# A nanobody against a C-type lectin domain from Anas

The most distinctive residue of this site was a loop tyrosine, which followed a proline, a threonine and an arginine and lay near a patch of mixed charge. It belonged to the target, a C-type lectin domain-containing protein from Anas. All structures and binding effects described here were computed rather than measured.

Target sequence: MAVCLSVCLSADGGGCELCPVGWTLHRRKCFWVTSKSSSWRESRENCSHQRAQLLVPEDQGELDFLNRVIQKPTRYFWIGLSQPSVGMAWTWLDGSRLDQSRFNLSTPNASGACGALREDRIISETCGSALAWICQKEAVLL

Starting nanobody: DVQLQESGGGLVQAGGSLRLSCAASGSILSFFTVGWWRQAPGKEREFVARIFRDGDISLADSVKGRFTISIDSAENTLALQMNRLKPEDTAVYYCFAYRDDDYWGQGTQVTVSS

Numbering runs sequentially along each chain, with no antibody scheme applied. In the starting model, the target loop from P73 to Y76 met all three CDRs. Binder residues T33, W37 and F96 gathered around target T74, binder F32 and F52 rested against target Y76, and binder Y98 and D102 engaged target R75. CDR2 added salt bridges, from R50 to target E119, R53 to target E125, D54 to target R118, and D56 to target R118 and R121. Each candidate was made from the parent sequence, meaning the best design up to that point.

## CDR2 and CDR3 against the charged residues

The first candidate combined R50->N and F52->Q in CDR2, and its predicted hold on the target was far looser. In the parent sequence, R50 had paired with target E119, while F52 lay against target Y76, R118 and E119. The variant could not be placed reliably, so its contacts were unknown. Neutral amides would supply neither the charge nor the aromatic surface, and either loss could have mattered.

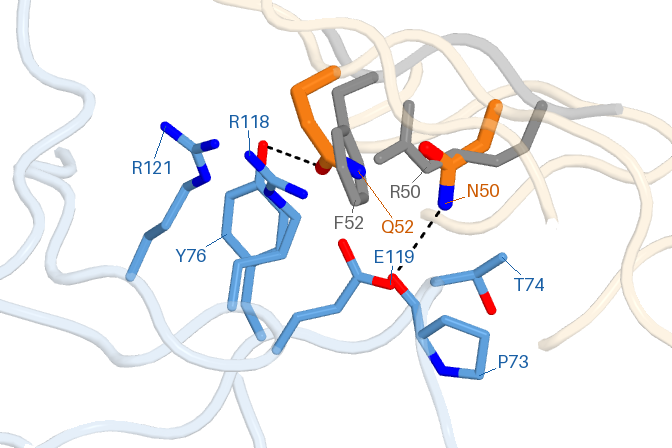
R50->N and F52->Q near target Y76, R118 and E119, with old side chains in gray, new ones in orange and target residues in blue. Here and below, any dashes link polar atoms that lie close in one sampled model; only those that persist from model to model count as bonds in the text.

Against the parent sequence, the candidate with Y98->T and D102->Q in CDR3 lost heavily on predicted affinity. Both original residues had held target R75, the tyrosine by packing and the aspartate through a salt bridge. No trustworthy complex emerged. The pair probably left that arginine poorly supported, though their effects could not be separated.

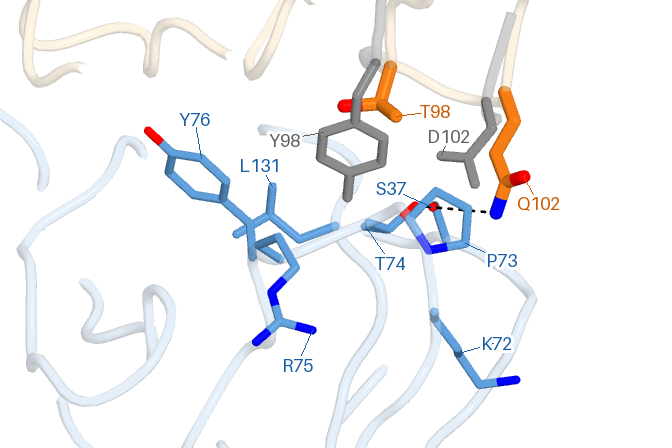
Y98->T and D102->Q with target T74, R75 and Y76.

For D56->E in CDR2 with Y98->K in CDR3, the computed verdict was much poorer binding. D56 had bridged target R118 and R121, and Y98 had leaned on target R75, but the new binding mode was uncertain. Glutamate kept the negative charge, whereas lysine would bring a positive one toward an arginine. That made the lysine the likelier culprit on chemical grounds alone.

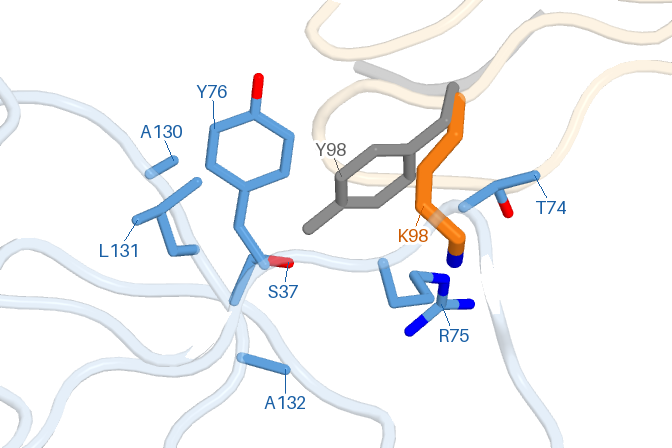
Y98->K, with the variant laid onto the earlier design's pose, near target R75, Y76 and L131.

Modelling suggested that D56->N with Y98->N severely hindered recognition of the target. Again there was no dependable placement. Asparagine at 56 would give up the charge that attracted target R118 and R121, and at 98 it would offer target R75 much less surface than a ring. The starting design remained the parent sequence.

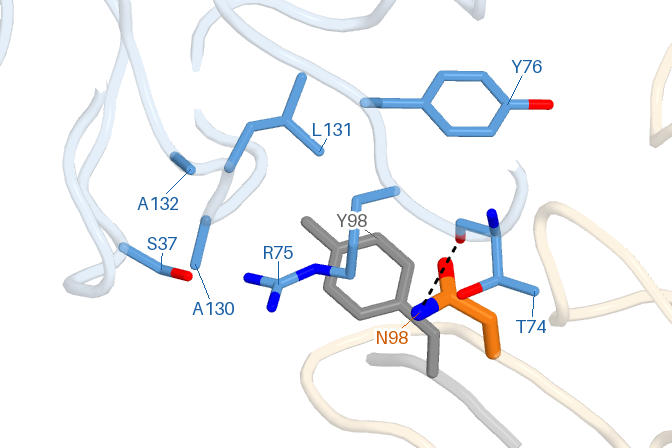
Y98->N beside target T74, R75 and Y76.

## Either side of target Y76

In the simulated complex, the candidate carrying F32->H in CDR1 and F52->Y in CDR2 was predicted to bind more favorably than the parent sequence. F32 had touched target Y76, S129 and L131. H32 kept Y76 and L131, met target E125 in place of S129, and formed a backbone hydrogen bond to Y76. Y52 stayed against target Y76 and R118 while adding hydrogen bonds to target E119 and the backbone of P73.

Both mutations preserved a flat ring and added polar atoms, which seemed to suit a tyrosine surrounded by charges. This comparison could not divide the credit, and both were carried forward.

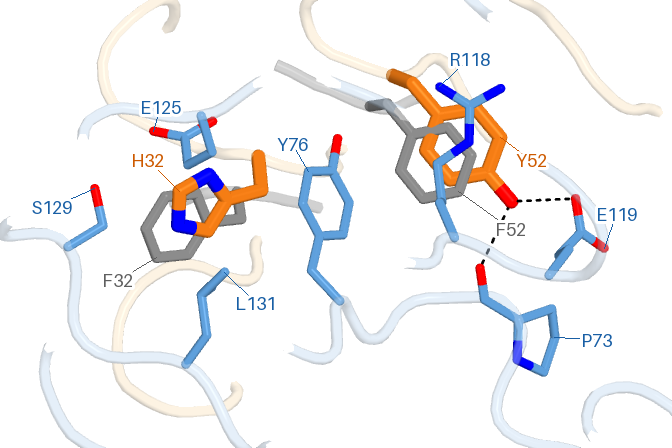
F32->H and F52->Y among target P73, Y76, E119, E125 and L131.

## The edges of the site

The next mutation was D100->G in CDR3, and the predicted hold became tighter. The aspartate had only grazed target S37 and A130, whereas the glycine made a backbone hydrogen bond to S37. Elsewhere, binder H32 gained a hydrogen bond to target E125, and binder Y98 lost a contact with target T74. Glycine may have let the loop settle closer while removing a charge that had no partner. G100 joined the parent sequence.

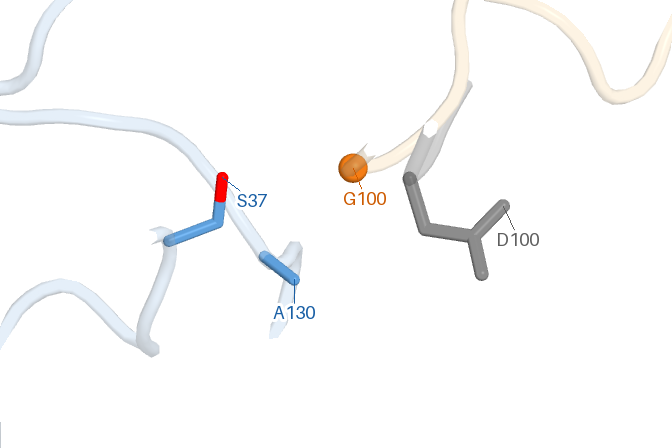
D100->G next to target S37 and A130.

Set against this parent, D56->E alone roughly tied on predicted affinity. The glutamate retained the salt bridges to target R118 and R121, but also came near the like charge of target E119. The flexible arginines apparently accommodated either length of acid, which strengthened the suspicion that lysine had caused the trouble in the earlier pairing with Y98->K. D56 was kept.

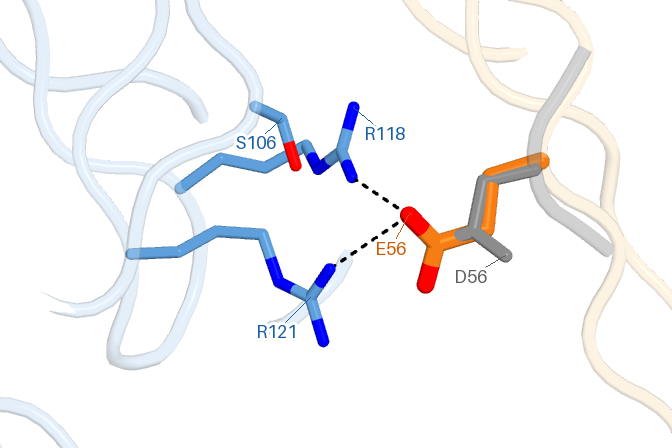
D56->E with target S106, R118 and R121.

## Along the target loop from P73 to Y76

Combining Y52->D with Y98->Q came down to much poorer predicted binding. Y52 had provided packing and hydrogen bonds between the target loop and target R118 and E119, and Y98 by now covered target R75 and Y76. Without these rings the model found no convincing arrangement. Lost packing was a plausible cause, as was repulsion between the new aspartate and target E119.

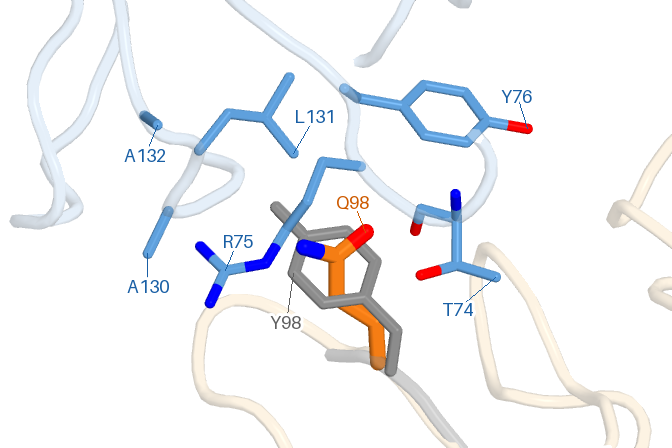
Y98->Q near target T74, R75 and Y76.

The model indicated that the reversion Y52->F hindered recognition. Phenylalanine still fitted against target Y76 and R118, and touched T74 and E119, but it could not form the hydrogen bonds to P73 and E119. Binder R50 took up a hydrogen bond to the target P73 backbone, while binder D54 lost its bond to target S106. Because only a hydroxyl had been removed, this candidate isolated the value of that group, and Y52 stayed.

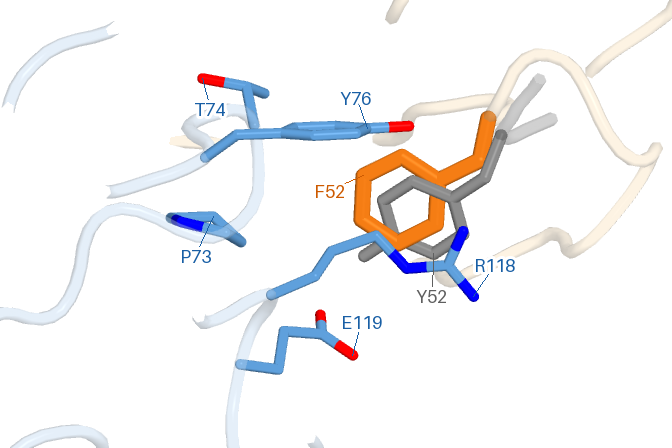
Y52->F among target P73, Y76, R118 and E119.

In simulation, the D102->P candidate was predicted to bind far less favorably than the parent sequence. The salt bridge from CDR3 to target R75 disappeared, and proline made no lasting contact in its place. Binder R50 ended up near the like charge of R75, and binder H32 lost its hydrogen bonds to target Y76 and E125. Such distant changes suggested a shift of the whole interface, caused by the missing charge, proline's restricted backbone, or both.

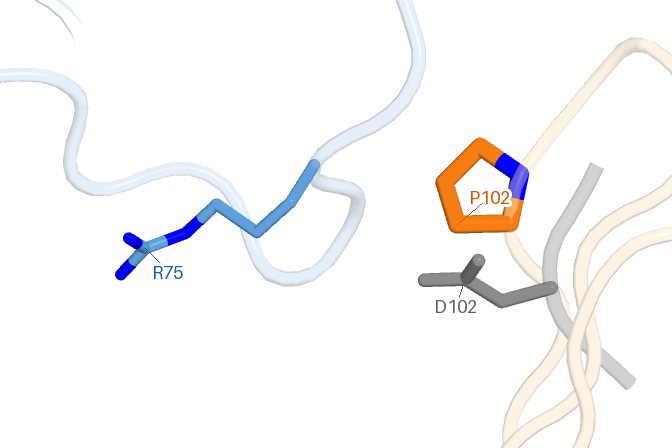
D102->P opposite target R75.

## CDR1 and its neighboring loops

With F31->L in CDR1, the computed hold on the target was tighter. Neither phenylalanine nor leucine touched the target consistently, so the contacts did not explain the result. An effect on the shape of CDR1, right beside binder H32, was conceivable but unproven. L31 was carried forward.

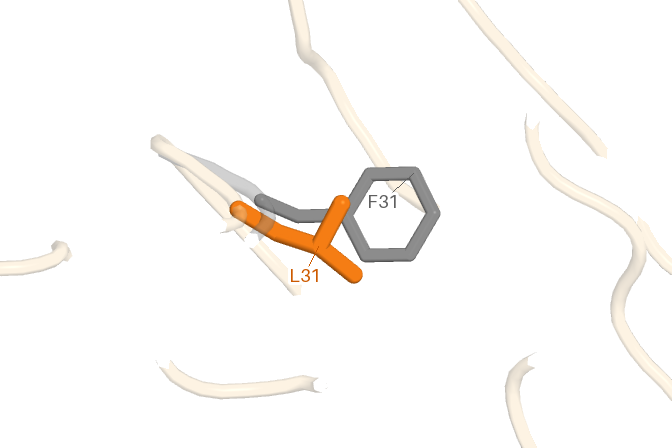
F31->L, with no target residue close enough to be drawn.

Compared with the updated parent sequence, the double reversion H32->F and G100->D lost badly on modelled affinity. H32 had been hydrogen bonded to target Y76 and E125, and G100 to target S37, and the variant had no well-defined position on the target. The result agreed with the earlier gains involving these positions, without showing which reversion cost more.

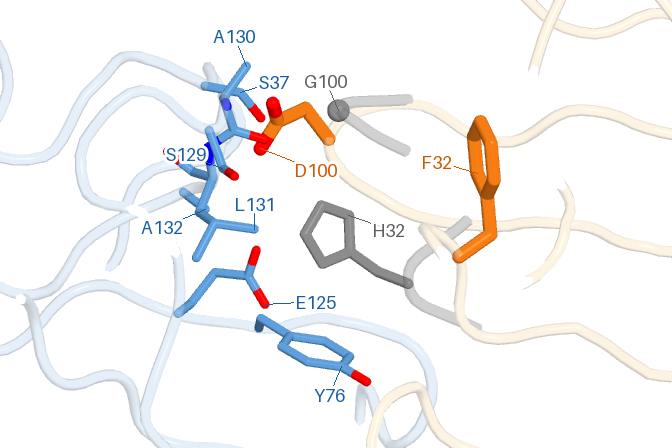
H32->F and G100->D, with the variant laid onto the earlier design's pose, near target S37, Y76, E125 and A130.

## The center of the interface

The prediction for Y52->Q alone was much poorer binding. Glutamine hydrogen bonded to target Y76 and still touched R118, but gave up the ring's packing against Y76 and the bonds to target P73 and E119. Binder R53 also lost its backbone hydrogen bond to Y76, although binder Y98 gained one. Taken with the phenylalanine result, this implied that position 52 needed both the ring and the hydroxyl at its tip.

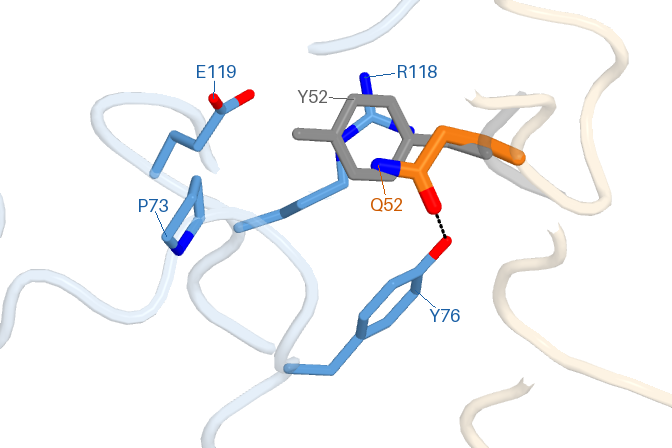
Y52->Q with target P73, Y76, R118 and E119.

According to the model, T33->P in CDR1 together with Y52->N in CDR2 greatly impaired recognition. T33 had sat against target T74 and hydrogen bonded to its backbone. Proline has neither a hydroxyl nor a backbone NH to donate, and asparagine lacks tyrosine's reach and surface. The complex was too uncertain to inspect, so the effect of the proline itself remained unknown.

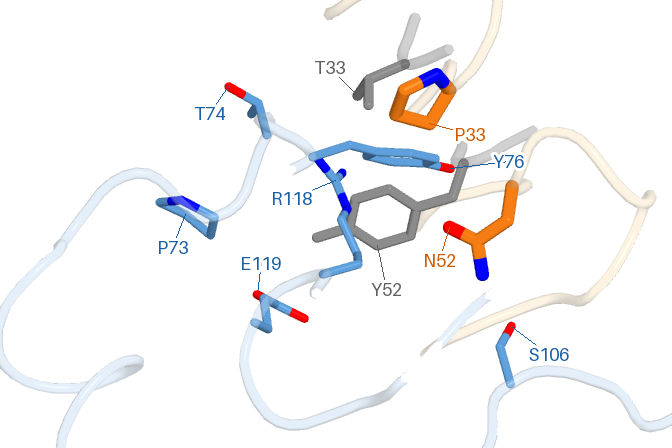
T33->P and Y52->N near target P73, T74, Y76 and E119.

Tested singly against the parent sequence, Y98->Q lost by a wide margin on predicted affinity. The tyrosine had lain across target R75 and Y76, whereas glutamine touched T74 instead. Binder W37 and F96 picked up contacts with target P73, and binder H32 lost its hydrogen bonds to target Y76 and E125, much as with D102->P. The ring at 98 probably helped keep the target loop in register, consistent with the losses in every candidate that replaced it.

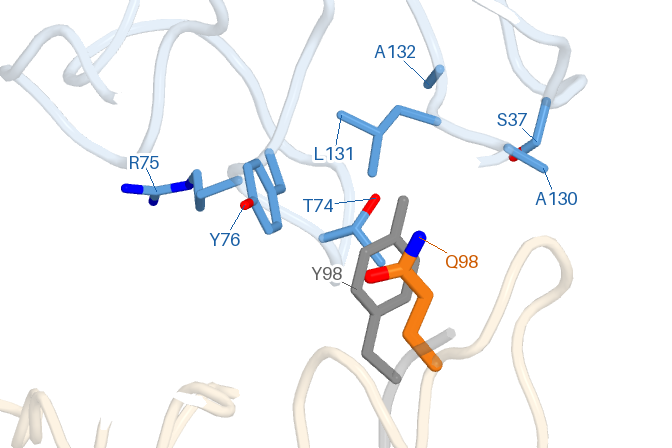
Y98->Q alongside target T74, R75, Y76 and L131.

From the simulated complex, the H32->R candidate was expected to bind far less favorably than the parent sequence. Histidine had nestled among target Y76, E125 and L131, hydrogen bonding to Y76 and E125. Arginine might in principle have paired with that glutamate, but no reliable structure was obtained. The position seemed to suit a compact polar ring better than a long, charged chain, and H32 was retained.

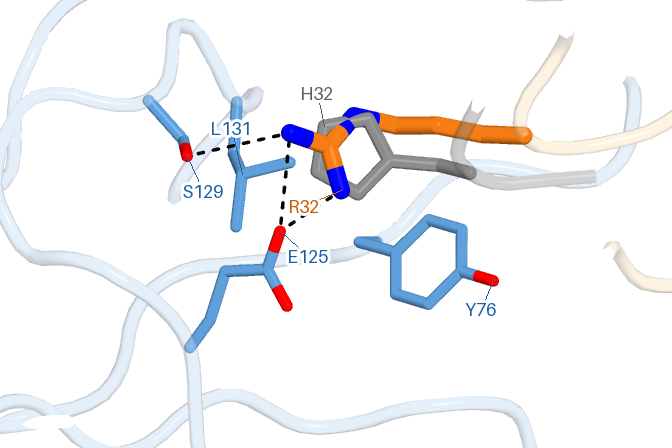
H32->R among target Y76, E125, S129 and L131.

## The whole interface

The best design carried F31->L, F32->H, F52->Y and D100->G. It was predicted to bind far better than the starting nanobody, and its interface was modelled with confidence.

Final sequence: DVQLQESGGGLVQAGGSLRLSCAASGSILSLHTVGWWRQAPGKEREFVARIYRDGDISLADSVKGRFTISIDSAENTLALQMNRLKPEDTAVYYCFAYRGDDYWGQGTQVTVSS

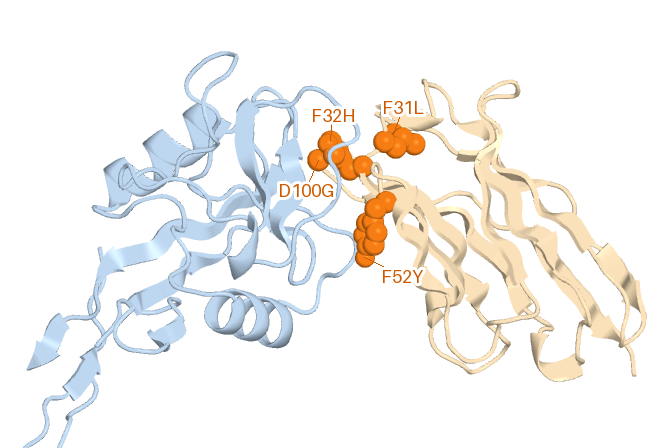
The whole final complex, with the target in pale blue, the binder in pale orange and the side chains that differ from the start as orange spheres.

The predictions favored a binder that surrounded the target loop from P73 to Y76 with polar rings. That meant histidine at 32 against target Y76 and E125, tyrosine at 52 reaching target P73 and E119, and tyrosine at 98 across target R75 and Y76. They also favored acids opposite the target's arginines, with aspartate at 102 for R75 and either aspartate or glutamate at 56 for R118 and R121. Glycine was preferred to aspartate at 100, beside target S37, and leucine to phenylalanine at 31 for no evident reason.

Binder T33, W37 and F96 around target T74, and the salt bridges from binder R50, R53 and D54, completed the interface, though none was tested alone. The changes to avoid, on these predictions, were trading the rings at 32, 52 or 98 for non-aromatic polar or charged side chains, removing the hydroxyl at 52, and replacing the acid at 102 with proline.